Student: The target is 8-oxo-dGTP diphosphatase from Planctomycetota: MIGVVVREGRFLLIRRSAHVVAPRYYCFPGGGIHPGESEEEALVREFREELAVEVRPIRKIWRSVTPWQVQLSWWSAEIRGETCPTPNPAEVESVHWTTADEMANLPDSLPSNFEFLQAFRNGLIALRVEDAI

The starting design is an antibody Fv, numbered sequentially along each chain: VH: QVQLKQSGAELMKPGASVKISCKATGYTFTFYYMEWVKQRPGHGLEWIGEILVGVGRANYNEKFKGKATLTADTSSNTAYMQLSSLTSEDSAVYYCARTNGFYYGFPPPKTEIFWGQGTSVTVSS VL: DIQLTQSPASLSASVGETVTITCRASGNLLNLLAWYQQKQGKSPQLLVYNANNLADGVPSRFSGSGSGTQYSLKINSLQPEDFGNYYCQHINIGSWTFGGGTKLELK

Computed backbone of the complex, before any changes:
Amino acid sequence: MIGVVVREGRFLLIRRSAHVVAPRYYCFPGGGIHPGESEEEALVREFREELAVEVRPIRKIWRSVTPWQVQLSWWSAEIRGETCPTPNPAEVESVHWTTADEMANLPDSLPSNFEFLQAFRNGLIALRVEDAI
Amino acid sequence: QVQLKQSGAELMKPGASVKISCKATGYTFTFYYMEWVKQRPGHGLEWIGEILVGVGRANYNEKFKGKATLTADTSSNTAYMQLSSLTSEDSAVYYCARTNGFYYGFPPPKTEIFWGQGTSVTVSS
Amino acid sequence: DIQLTQSPASLSASVGETVTITCRASGNLLNLLAWYQQKQGKSPQLLVYNANNLADGVPSRFSGSGSGTQYSLKINSLQPEDFGNYYCQHINIGSWTFGGGTKLELK
Repeated sequence: MIGVVVREGRFLLIRRSAHVVAPRYYCFPGGGIHPGESEEEALVREFREELAVEVRPIRKIWRSVTPWQVQLSWWSAEIRGETCPTPNPAEVESVHWTTADEMANLPDSLPSNFEFLQAFRNGLIALRVEDAI
Repeated sequence: QVQLKQSGAELMKPGASVKISCKATGYTFTFYYMEWVKQRPGHGLEWIGEILVGVGRANYNEKFKGKATLTADTSSNTAYMQLSSLTSEDSAVYYCARTNGFYYGFPPPKTEIFWGQGTSVTVSS
Repeated sequence: DIQLTQSPASLSASVGETVTITCRASGNLLNLLAWYQQKQGKSPQLLVYNANNLADGVPSRFSGSGSGTQYSLKINSLQPEDFGNYYCQHINIGSWTFGGGTKLELK
């Protein structure tokens, strides 16, 4: 599950902690789905775990596939209320709000970020007014 | 099937530059990093750096910053490494390599690695 | 940055013996550790990935173990074709680190 939160034309990214796989790389918030969990439930859980925020899943906006044939679901979401994302330092080093151009130029960015950007800029991913606040 | 074919052996003079190629077939070239590794006799394997081919961005082992320059040509599915200001310490076999990769920070459930055949660079005194 | 210390640097053994090579890390590898065999003049070949999984085609006399910062490669009943160089490796996106290597010589 991968969550896409947009505010004022900026995407919410995290920088991964030094203690996890792909350390200190930039990515969208998200993670695996537990047995018996829906995609929406996993998204809400991951944002709580990584960023201590409640999110409202809005809609599935894209699907990507790993080289070993695992599907990743990308969902638009919004942070509920007035809370600011607060990194869980075990998993997240810092929080970043980036434009698409800034994301394209980040050092240490995961390949999935570039796949998302390519799909977004080619019109395969369309963000609606309801996907941005 | 993944294959990495490297350019042939090079005999170089000190102070020169050399550019080694690594042609990839059998996978989506732009999805992965291409890794570069140095092996001198008696020194084992040293990671030089990697390039994210689809973007053209490289990460370097600090030891090799200023020595190595990594590039890629997506139209020919070929990665390159240029070594500058050659010295006798640059005499080695150089490998390109690719794993079946990380995606969204997940390692693959089963690691596969694909090595080029190696390129010998000899810097004469 | 993760550093790997591999020991011993060289090892002599007879056919049929059991040998163990160790790899110690400066930080937790999350089991992202591989072992390679390299014969003279050839590219390295993967033996073990993720600390304890045998790569395809690797004989069962090879085994990997360990976690955290300490890992081992064990070779049971050594065969003549097993001599060569062995390397441990931490693999992560943006960071490849090799151990210093172990030369295994048959007596």

How does it sit?

Tutor: CDR-H3 of VH reaches between the target's Val21 and Trp68, extending to Ile2 and Gly31. CDR-H1 and CDR-H2 cover the helix bearing the target's Pro111, Phe114 and Glu115, while VL meets its Val20 to Tyr25 stretch. All structures and outcomes here are computed, not measured.

Student: VH Phe106 rests against the target's Gly31. Would you expect F106N to loosen the hold?

Tutor: Yes, the predicted hold is far looser, and the start remains the incumbent. The mutant has no reliable pose, so its contacts are unknown. A small polar amide probably cannot replace the ring's nonpolar surface.

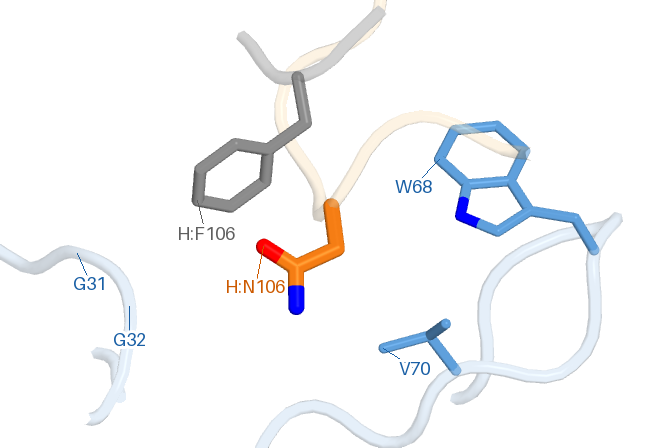
VH F106N, overlaid on the earlier pose near target Gly31 and Trp68, with the old side chain gray, the new orange and target residues blue. The close-ups each come from a single predicted structure, whose polar contacts are dashed; the text follows the consensus of the predictions, so the two can differ.

Student: VH Pro107 only grazes the target's Val21 and Trp68. How would you characterise P107V?

Tutor: Neutral: predicted binding is about the same, so the incumbent stays. Valine packs against Val21, and VH Phe106 picks up the target's Trp68 and Leu72, but these additions bring no clear benefit.

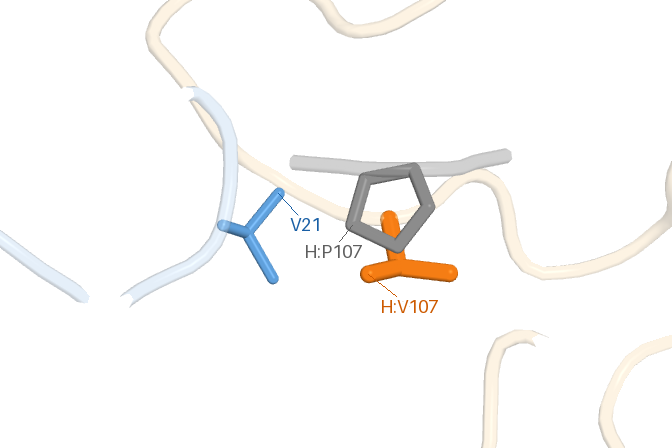
VH P107V beside target Val21.

Student: Consider VH F29Y and F102I together. Phe29 has no steady target contact, and Phe102 lies against the target's Val21. Do they raise, lower or preserve binding?

Tutor: They raise predicted binding, and this mutant becomes the incumbent. VH Tyr29 hydrogen-bonds to the backbone of the target's Val65 and Thr66 and packs against both and Pro67. VH Ile102 touches Ala22 as well as Val21. VH Tyr32 loses Pro67, and VH Arg57 its bond to the target's Asn105 backbone. The new hydroxyl plausibly helps, but this pair cannot separate the edits' contributions.

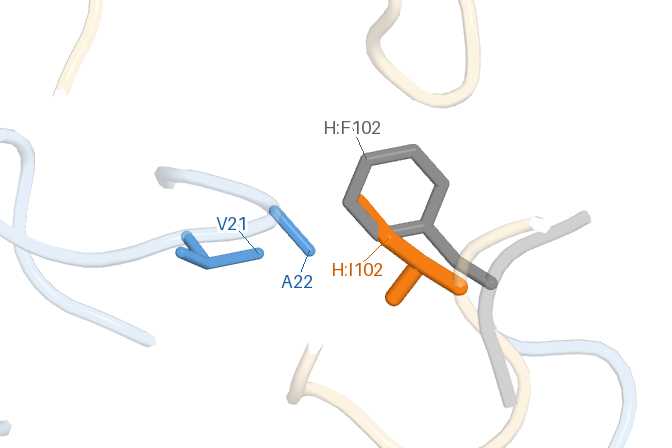
VH F102I beside target Val21 and Ala22.

Student: VH Pro108 leans on the target's Trp68. Which binds more tightly, the P108A mutant or the incumbent?

Tutor: Neither; they look equivalent in the prediction, and proline stays. Alanine still meets Trp68, though VH Tyr103 loses backbone hydrogen bonding with the target's Ser112. A methyl group seems sufficient here.

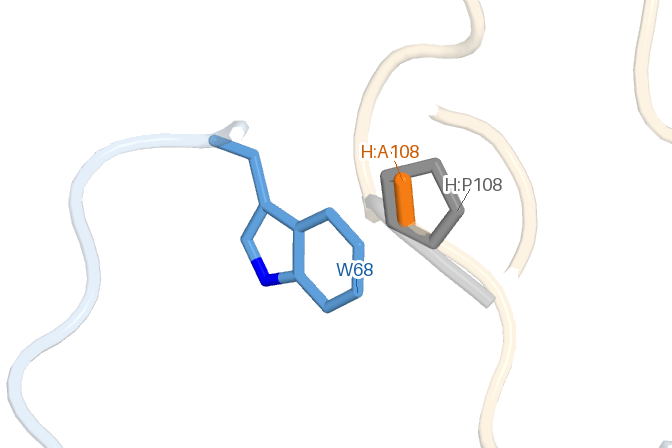
VH P108A beside target Trp68.

Student: VL Ile93 sits against the target's Ala22, Tyr25 and Leu110. Would I93Y hurt the grip?

Tutor: No, it is predicted to improve it, giving a new incumbent. Tyrosine has the same partners, so the contacts alone don't explain the gain. Its broad ring may cover this largely nonpolar patch more fully.

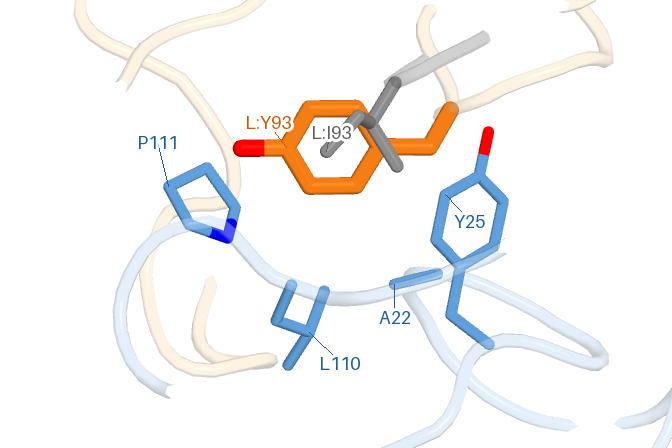
VL I93Y among target Ala22, Tyr25, Leu110 and Pro111.

Student: VH Asn100 just brushes the target's Pro67 and Trp68. Should N100A loosen the hold?

Tutor: Yes, the modelled hold loosens, so asparagine stays. Alanine brushes the same residues, but the loop's other contacts shift. VH Tyr104 trades the target's Leu72 and Ser112 for Cys27 and Phe28, and VH Gly105 loses its backbone bond to the target's Arg16. Asn100 may help shape CDR-H3.

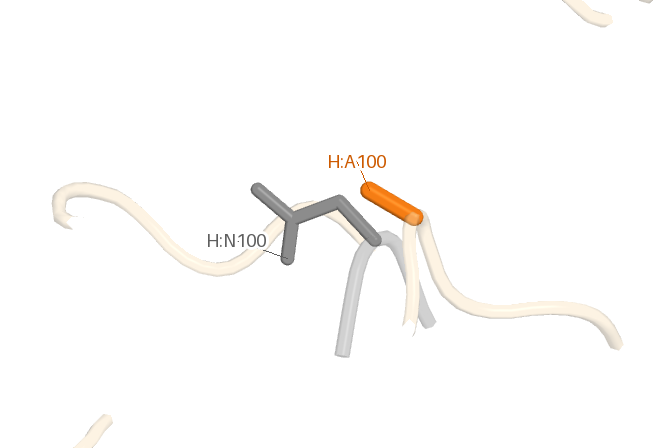
VH N100A, with no target residue close enough to draw.

Student: In the incumbent, VH Tyr104 packs against the target's Ile2, Leu72, Trp74 and Ser112. What is the effect of Y104A?

Tutor: Favourable: predicted binding improves, and the mutant takes over as incumbent. Alanine keeps Ile2, and its backbone hydrogen-bonds to Ser112. Although VH Gly105 loses Arg16, VH Tyr103 gains a bond to the target's Ser64, and VH Phe106 reaches its Met1 and Ile2. Perhaps the tyrosine crowded the site, and removing it lets its neighbours settle.

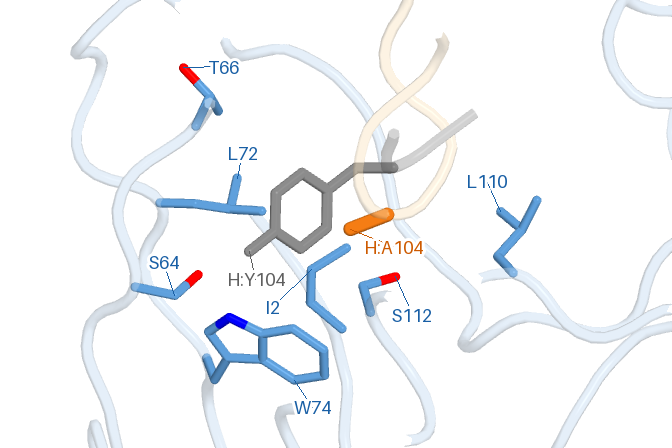
VH Y104A near target Ile2, Leu72, Trp74 and Ser112.

Student: VH Phe106 now touches the target's Met1, Ile2, Gly31 and Leu72. In this setting, does F106N raise, lower or preserve binding?

Tutor: It lowers predicted binding sharply, and phenylalanine stays. Asparagine gives up that patch and only skims the target's Trp68. A new bond from VH Asn59 to the target's Asp108 does not compensate. Both backgrounds suggest that this position needs hydrophobic bulk.

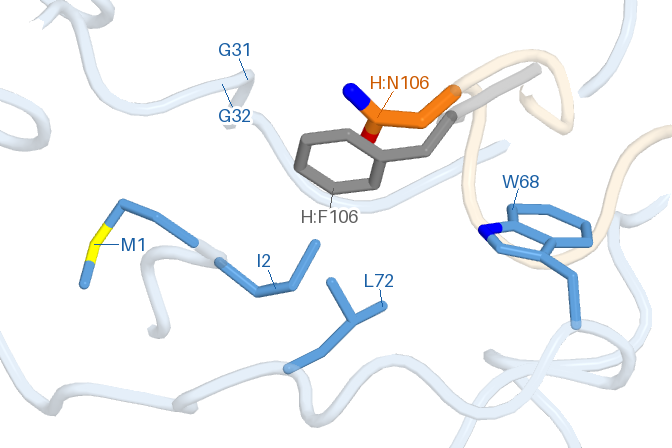
VH F106N near target Met1, Ile2, Gly31, Trp68 and Leu72.

Student: VH Tyr29 bonds to the backbone of the target's Val65 and Thr66 and now packs against Pro67 and Glu115. Which binds more tightly, the Y29F mutant or the incumbent?

Tutor: The incumbent, by a wide predicted margin, so tyrosine stays. Phenylalanine makes no steady contact. VH Tyr32 regains Pro67, but VH Phe31 loses the target's Pro111 and Gln118, and VH Phe106 loses Met1. Only a hydroxyl is removed, so its hydrogen bonds probably anchor CDR-H1. That supports Tyr29's part in the earlier pair, while F102I remains untested alone.

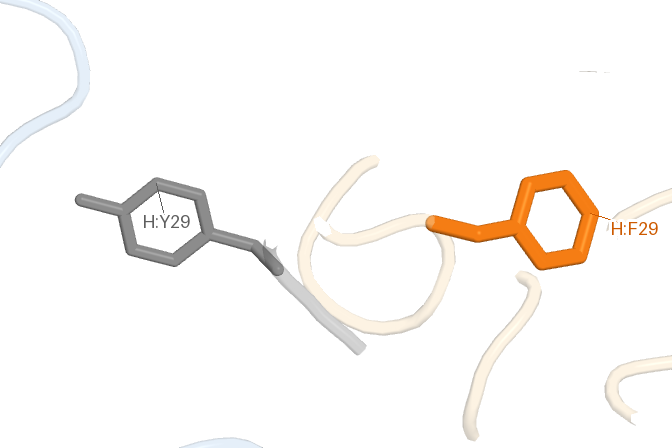
VH Y29F, with the old binder overlaid on the new pose and no target residue close enough to draw.

Student: Back at VH Pro108, against the target's Trp68, would P108I hurt the grip?

Tutor: Yes, it is predicted to weaken binding greatly, and the incumbent stands. Isoleucine still touches Trp68, but VH Ile102 loses the target's Ala22, and VH Phe106 drops Met1 while picking up Gly30. Since alanine was tolerated, albeit in an earlier background, branched bulk disturbing the loop is a likelier cause than losing the proline ring.

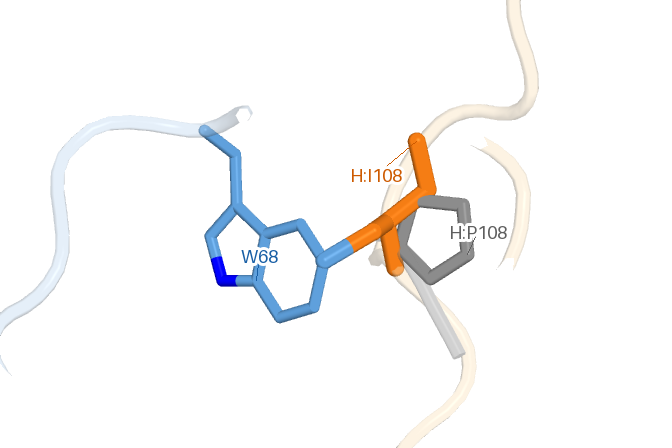
VH P108I beside target Trp68.

Student: VH Tyr103 hydrogen-bonds to the target's Ser64 and Glu115 and packs along Ser64 to Trp68, plus Leu72, Ser112 and Glu115. Would you expect Y103S to loosen the hold?

Tutor: Yes, the computed hold is looser, so the edit is dropped. Serine keeps only Thr66 and Trp68, and VH Tyr29 loses Glu115. Serine has a hydroxyl too, but is presumably too short to reach those polar partners or fill the space.

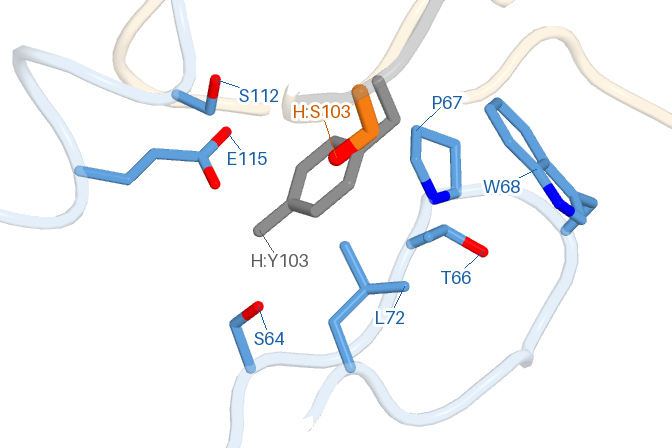
VH Y103S among target Ser64, Thr66, Trp68, Leu72 and Glu115.

Student: VH Val55 packs against the target's Phe114. How would you characterise V55F?

Tutor: Unfavourable: predicted binding suffers, and valine stays. The ring touches the target's Ala104 as well as Phe114. However, VH Arg57 loses its bond to that alanine's backbone and picks up the target's Pro107, while VH Phe106 loses Met1. The larger side chain may displace the arginine.

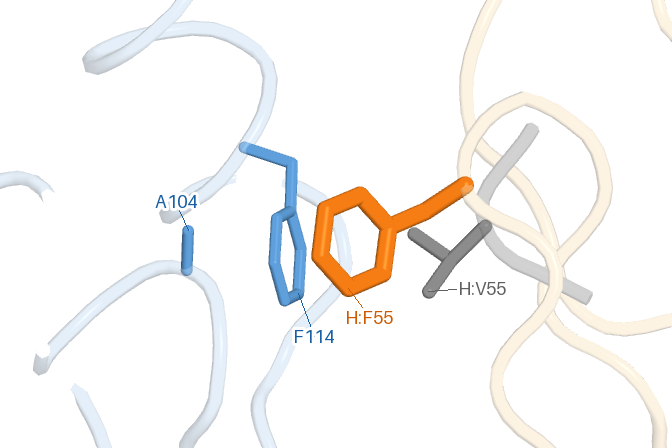
VH V55F beside target Ala104 and Phe114.

Student: Consider VH P109A, where the proline also lies against the target's Trp68. Does it raise, lower or preserve binding?

Tutor: It lowers predicted binding, so the incumbent stays. Alanine has no lasting target contact, and VH Tyr29 loses the target's Glu115. This proline probably both stiffens the loop and offers its ring to the tryptophan.

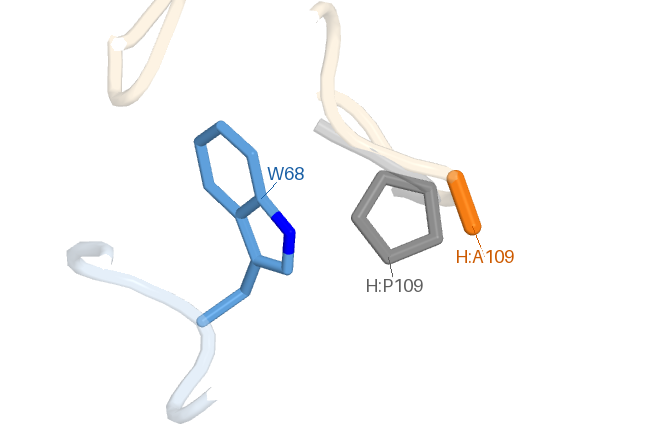
VH P109A beside target Trp68.

Student: VL Leu30 touches the target's Val20. Which binds more tightly, the L30V mutant or the incumbent?

Tutor: Neither; their predicted binding is about equal, and leucine stays. The shorter valine makes no steady contact, suggesting that this one contributes little.

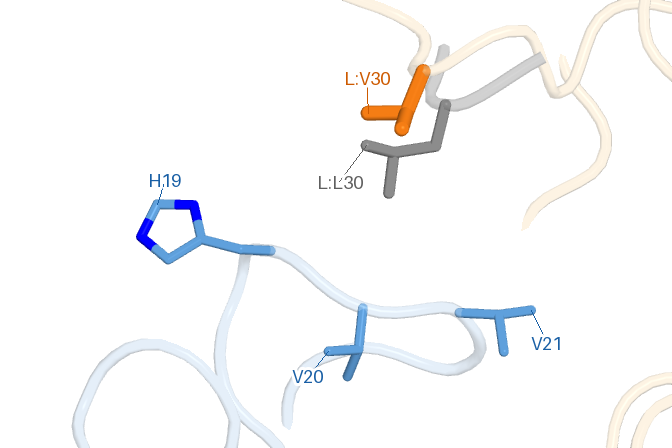
VL L30V near target His19, Val20 and Val21.

Student: Which design is best overall?

Tutor: The one carrying VH F29Y, F102I and Y104A with VL I93Y. It is predicted to bind far better than the start, with a confidently modelled interface.

Its sequence is: VH: QVQLKQSGAELMKPGASVKISCKATGYTYTFYYMEWVKQRPGHGLEWIGEILVGVGRANYNEKFKGKATLTADTSSNTAYMQLSSLTSEDSAVYYCARTNGIYAGFPPPKTEIFWGQGTSVTVSS VL: DIQLTQSPASLSASVGETVTITCRASGNLLNLLAWYQQKQGKSPQLLVYNANNLADGVPSRFSGSGSGTQYSLKINSLQPEDFGNYYCQHINYGSWTFGGGTKLELK

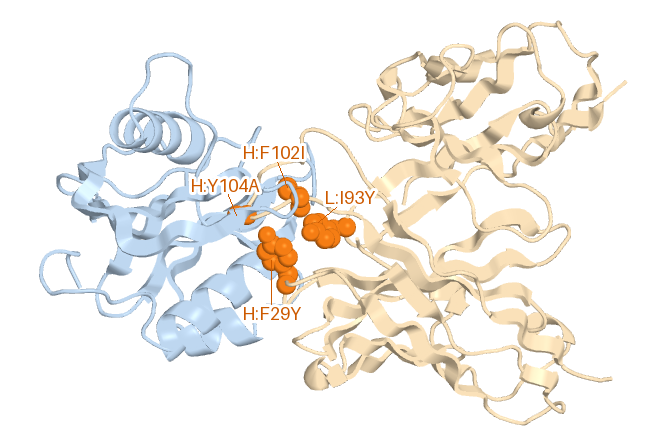
The final complex, with the target pale blue, the binder pale orange and side chains that differ from the start as orange spheres.

Student: So what does this target want from a binder?

Tutor: The predictions favour tyrosine at VH 29, bonding to the target's Val65 and Thr66 backbone, and at VH 103, reaching its Ser64 and Glu115. They favour a large hydrophobic side chain at VH 106 for the Met1, Ile2 and Leu72 patch, with small alanine at VH 104. Tyrosine at VL 93 suits the target's Ala22, Tyr25 and Leu110. Against its Trp68, they favour proline at VH 109 and something compact at VH 108.

They argue against losing the hydroxyl of VH Tyr29, trimming VH Asn100, placing small polar residues at VH 103 or 106, and adding bulk at VH 55 or 108. Extra contacts seem to help only when neighbouring residues can keep their important ones.